# Mutational analysis of a minibinder against a Uma2 family endonuclease

The target is a Uma2 family endonuclease from Chloroflexota, or possibly one domain of it.

Target sequence: MTTTAPSATVAAQASPPQAPDAGSINPFPVKLRLPHAVITAGADACEKWFVDLTLANEDAPWVMELNSEGELELTMPPYEPSDEHEGEFFGELRQWNISRGRPGVATASGGAYRLPNGAIRYPDAAWTHADNLHPRPADPPRARRYCPDFVVEIRSTSQSRPSDLTELLNKMQEYMDNGAKLAWLIDPLERAVRIYRAGAAEPEFLADPETLDGEDVLPGFVFEVRRLIFDLGRSDFP

Starting binder, 78 residues: MSAEIIIKMLEVLLSIMGPVRGIPDEDFERLKEMLKEAKETSSKEAIKEVIREFMDVVGDRNESLKKFLDYLLKSVDR

The site combines a target helix bearing Trp49 and Leu53, a loop bearing Asn57, Pro61 and Trp62, and a loop and strand running from Ile25 to Arg33. Binder helix 1 lies against the first two, and helix 4 against the third. All structures and binding effects here come from model predictions, so experiments might show something different. Each design is compared with its parent, the best design up to that point.

1. N62L, in a binder loop, is combined with F68R and Y71W in helix 4, and predicted binding is far weaker. In the parent, binder Asn62 hydrogen-bonds to the backbone of target Lys31, Phe68 rests against target Pro27, Phe28, Val30 and Trp62, and Tyr71 meets target Ile25 and Pro27. A charged arginine probably suits this nonpolar patch poorly, but the variant cannot be placed reliably and no mutation is isolated.

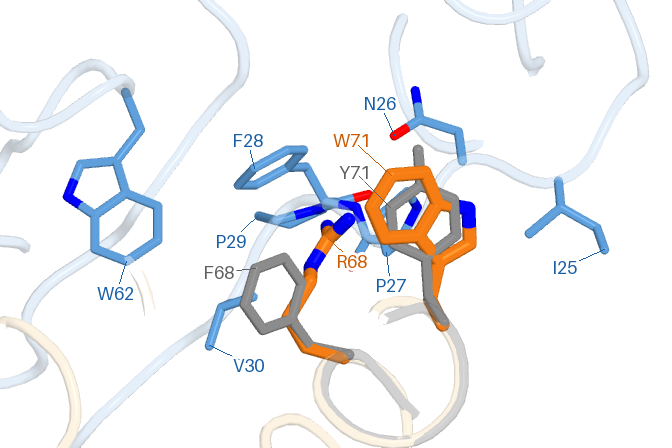
F68R and Y71W are overlaid on the parent's pose near target Pro27, Phe28 and Trp62, with old side chains gray, new ones orange and target residues blue. Dashes in these pictures mark polar contacts in a single prediction; the text follows the consensus of the predictions, so the two can differ.

2. With K67W, F68V and Y71L, all in helix 4, the design scores far below the parent. Binder Lys67 has no lasting contact to lose, whereas Phe68 and Tyr71 cover the patch around target Pro27. Loss of their broad rings is a plausible cause, although the new binding geometry is uncertain.

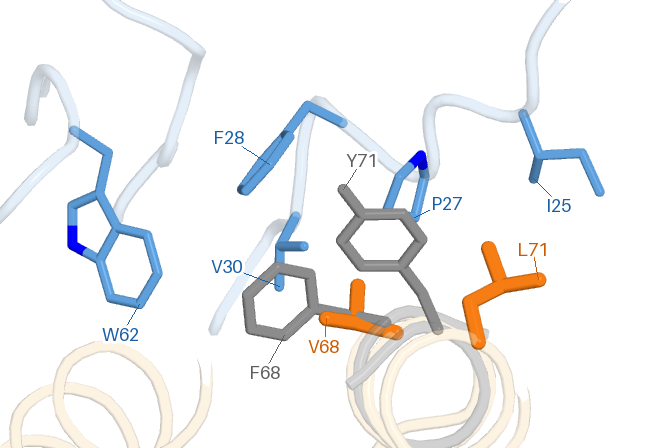
F68V and Y71L are shown with target Ile25, Pro27, Phe28, Val30 and Trp62.

3. M9F, in helix 1, is expected to hurt binding. The parent's flexible methionine lies against target Pro61 and Trp62. A rigid ring may be harder to accommodate in this particular parent, but there is no dependable model of the complex to confirm it.

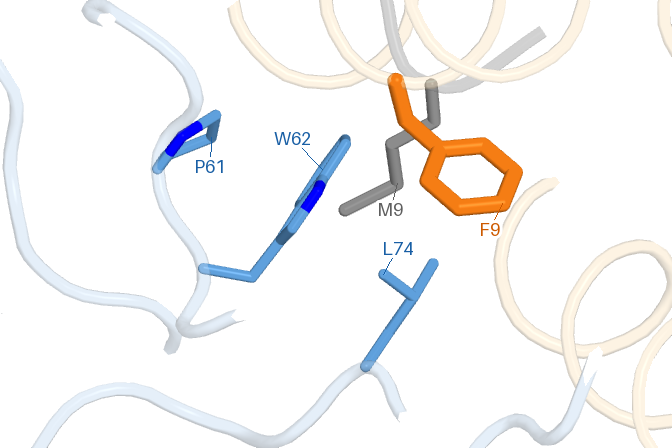
M9F appears beside target Pro61, Trp62 and Leu74.

4. V12S, in helix 1, gives a large predicted gain. Valine simply rests against target Asn57, Ala60 and Trp62, whereas serine hydrogen-bonds to both Asn57 and Trp62. Satisfying these polar groups within a largely nonpolar interface appears to outweigh the loss of a salt bridge between binder Lys8 and target Asp59. This design becomes the parent.

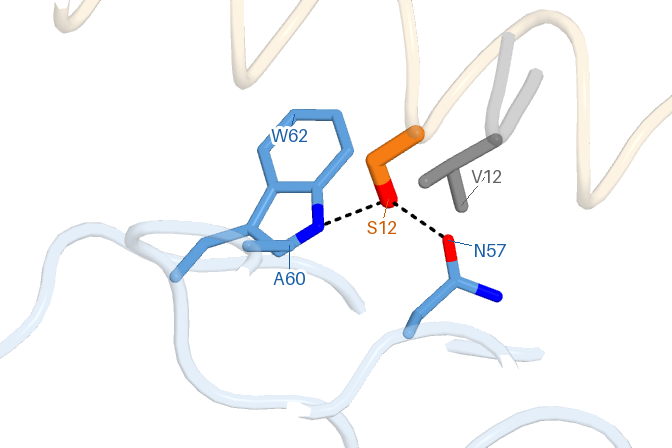
V12S is shown with target Asn57, Ala60 and Trp62.

5. With P19M, late in helix 1, predicted affinity increases. Proline touches target Trp49, while the longer methionine reaches Asp52, Leu53 and Ala56 along the target helix. Broader coverage may explain the gain, and removing proline may also steady the binder helix. The mutation is carried forward.

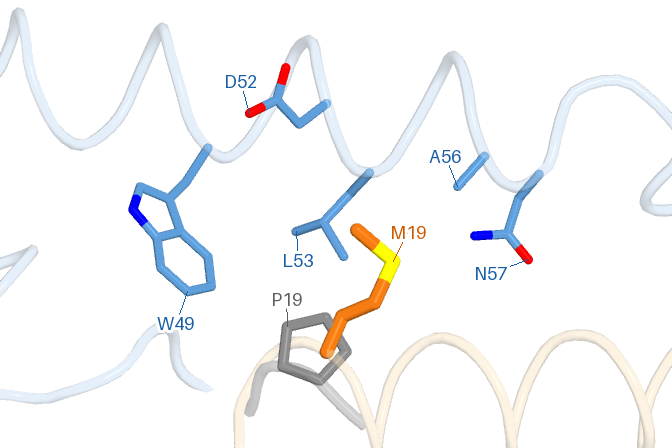
P19M faces target Trp49, Asp52, Leu53 and Ala56.

6. L13I in helix 1, together with F68A and Y71W in helix 4, scores below the parent. Binder Ile13 keeps target Trp62 but loses Leu32. Alanine at binder position 68 touches only target Pro27, giving up Phe28, Val30 and Trp62. The new tryptophan spreads across target Pro20, Pro27, Phe28 and Met76, but apparently cannot compensate. The parent is retained.

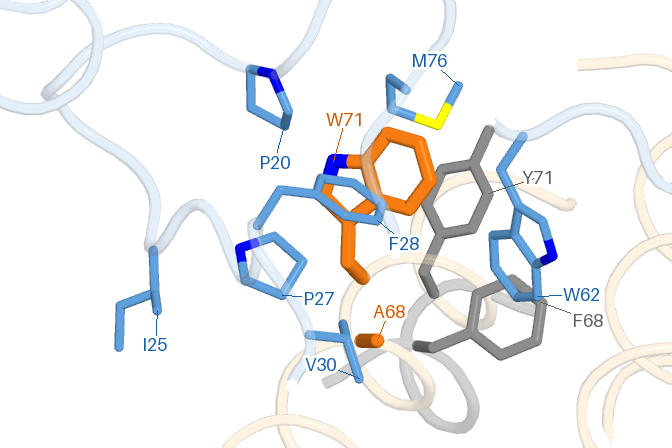
Y71W and F68A are shown near target Pro20, Pro27, Phe28, Trp62 and Met76.

7. R78A, at the binder's C-terminus, leaves predicted binding about the same. Neither side chain makes a persistent target contact, and the mutation is not kept.

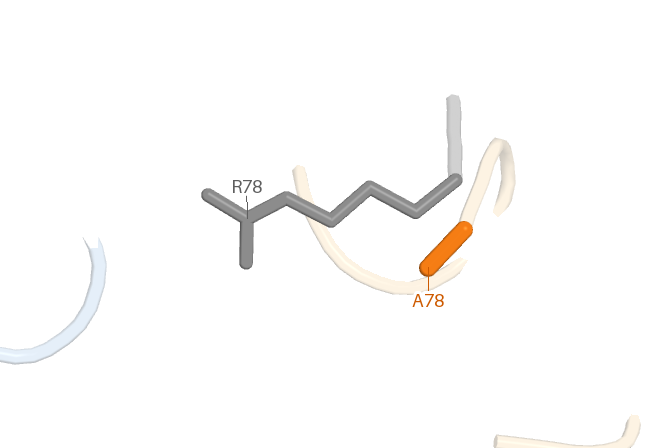
R78A is shown with no target residue close enough to draw.

8. S15I, in helix 1, scores roughly level with the parent. Serine grazes target Asn57, and isoleucine only brushes Ala56 and Asn57, probably burying too little surface to matter. The parent is unchanged.

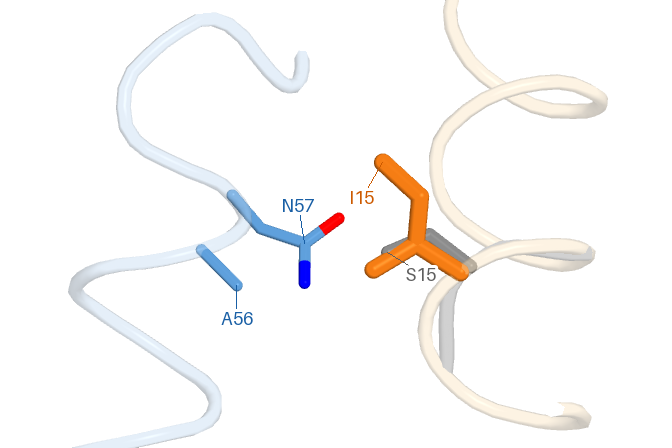
S15I lies beside target Ala56 and Asn57.

9. When S15I, M19F and V20I are made together in helix 1, predicted binding is stronger. Binder Phe19 keeps methionine's contacts and adds target Trp49, through both packing and a hydrogen bond from the binder backbone. Binder position 20 trades target Leu34, Pro35 and Leu53 for Leu32 and Trp49, while Ile15 settles against target Asn57. Since S15I alone is neutral, the larger hydrophobic residues around Trp49 are a likely source of the gain, though the three may cooperate. All three enter the parent.

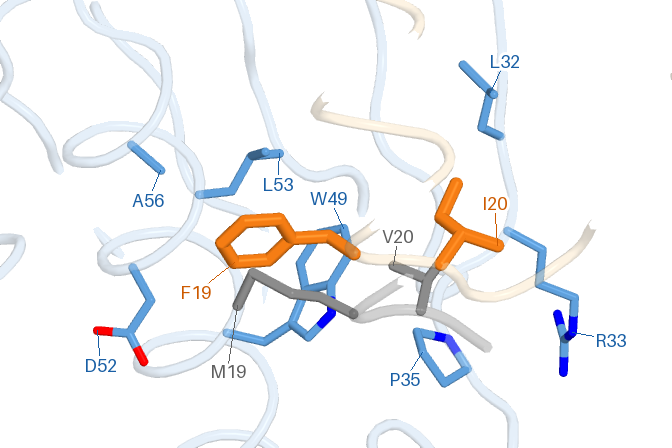
M19F and V20I are shown with target Leu32, Trp49, Asp52, Leu53 and Ala56.

10. S12T and I20L in helix 1, with K67R in helix 4, produce a predicted loss. Binder Thr12 keeps the hydrogen bond to target Trp62 but no longer bonds to Asn57. Binder Leu20 adds target Leu34 and Leu53, and Arg67 exchanges contact with target Ile25 for a hydrogen bond to the Asn26 backbone. Lost bonding to Asn57 is a reasonable suspect, but the mutations are not tested separately.

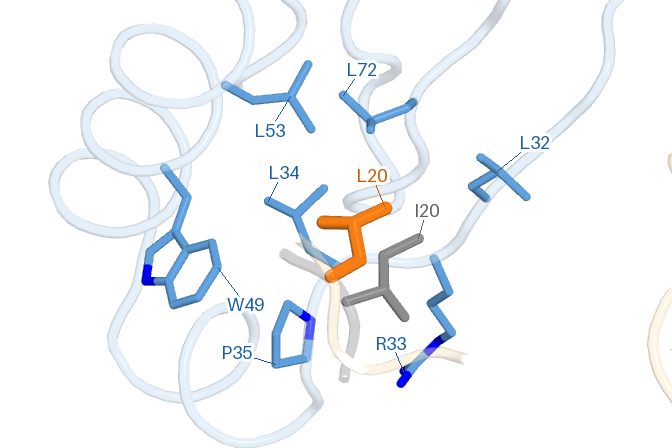
I20L appears among target Leu32, Leu34, Trp49 and Leu53.

11. M9F, made in the current parent, has little effect on predicted affinity. Phenylalanine touches target Pro61, Trp62 and Met76, just as methionine does. Comparison with design 3 suggests that a mutation's cost depends on the surrounding sequence. Methionine stays.

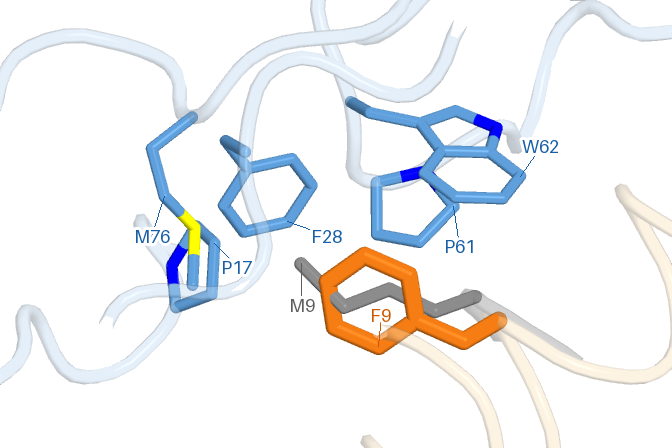
M9F is shown with target Pro61, Trp62 and Met76.

12. I5Q, early in helix 1, is expected neither to help nor to hurt. Isoleucine has only a glancing contact with target Pro61, so little is lost when glutamine finds no regular partner. The parent stands.

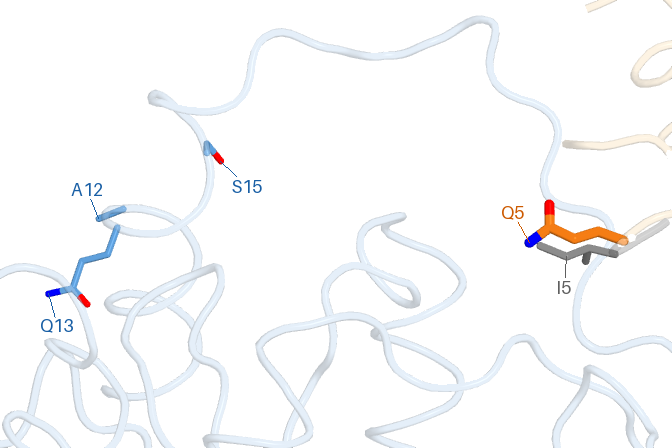
I5Q is drawn near target Ala12, Gln13 and Ser15.

13. K74A, in helix 4, scores about the same as the parent. Neither lysine nor alanine engages the target consistently, and lysine is retained.

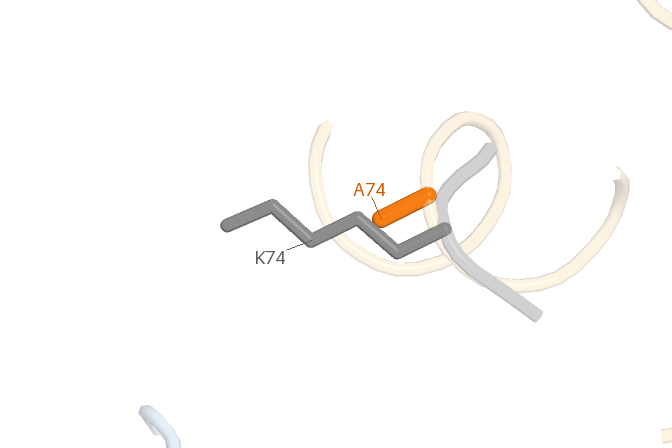
K74A appears with no target residue within drawing range.

14. With L72F, in binder helix 4, predicted affinity decreases. Neither residue holds a contact with the target, so the interface contacts do not explain the result. The larger ring might disturb the binder's own packing.

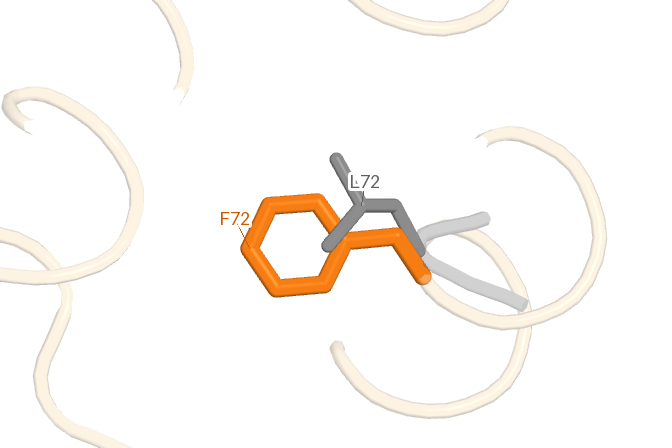
L72F is shown without target residues, none being near enough.

15. K67Q, in helix 4, makes no appreciable difference to predicted binding. Lysine's contact with target Ile25 gives way to a faint one with Pro27, suggesting that it contributes little. The mutation is not adopted.

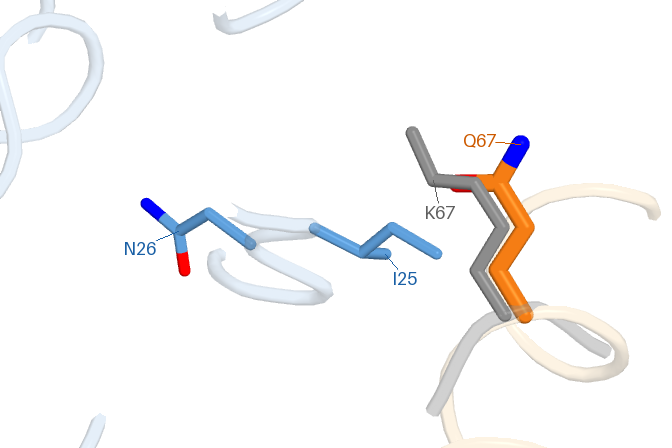
K67Q lies near target Ile25 and Asn26.

16. D70N, also in helix 4, leaves predicted affinity essentially unchanged. It removes a negative charge at a position that has no stable target contact before or after, and the parent is kept.

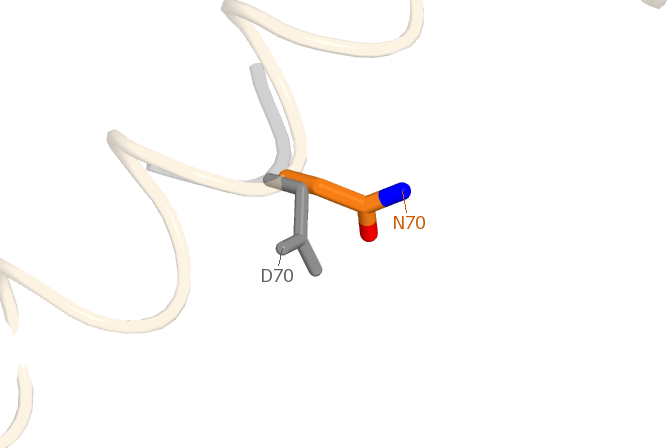
D70N is pictured with no target residue nearby.

The best design overall is design 9, which carries V12S, S15I, P19F and V20I relative to the start. Its predicted binding is far stronger than the starting binder's, and its interface is modelled with confidence.

Final sequence: MSAEIIIKMLESLLIIMGFIRGIPDEDFERLKEMLKEAKETSSKEAIKEVIREFMDVVGDRNESLKKFLDYLLKSVDR

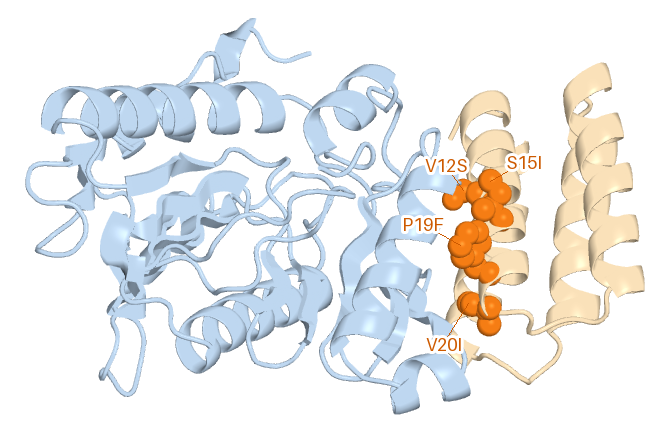
The final complex shows the target in pale blue, the binder in pale orange and the side chains that differ from the start as orange spheres.

The predictions favor a mostly hydrophobic binder face with a small polar residue at position 12. Serine there hydrogen-bonds to target Asn57 and Trp62 and gives the clearest gain from a single mutation. Around it, binder Met9, Leu13 and Ile16 provide nonpolar cover for target Trp62. Large hydrophobic residues are favored at binder positions 19 and 20, with phenylalanine and isoleucine meeting target Trp49 in the best combination, which also includes Ile15.

At the other part of the site, the predictions favor keeping binder Phe68 and Tyr71 as aromatic cover for the patch around target Pro27, while binder Asn62 and Ser64 bond to the backbone of target Lys31. Every design that replaces Phe68 scores lower, although each also changes Tyr71 and another residue. Such replacements are best avoided, as are phenylalanine at binder position 72 and changes that sacrifice hydrogen bonding to target Asn57. The single mutations tried at binder positions 5, 67, 70, 74 and 78 are tolerated but offer no predicted gain.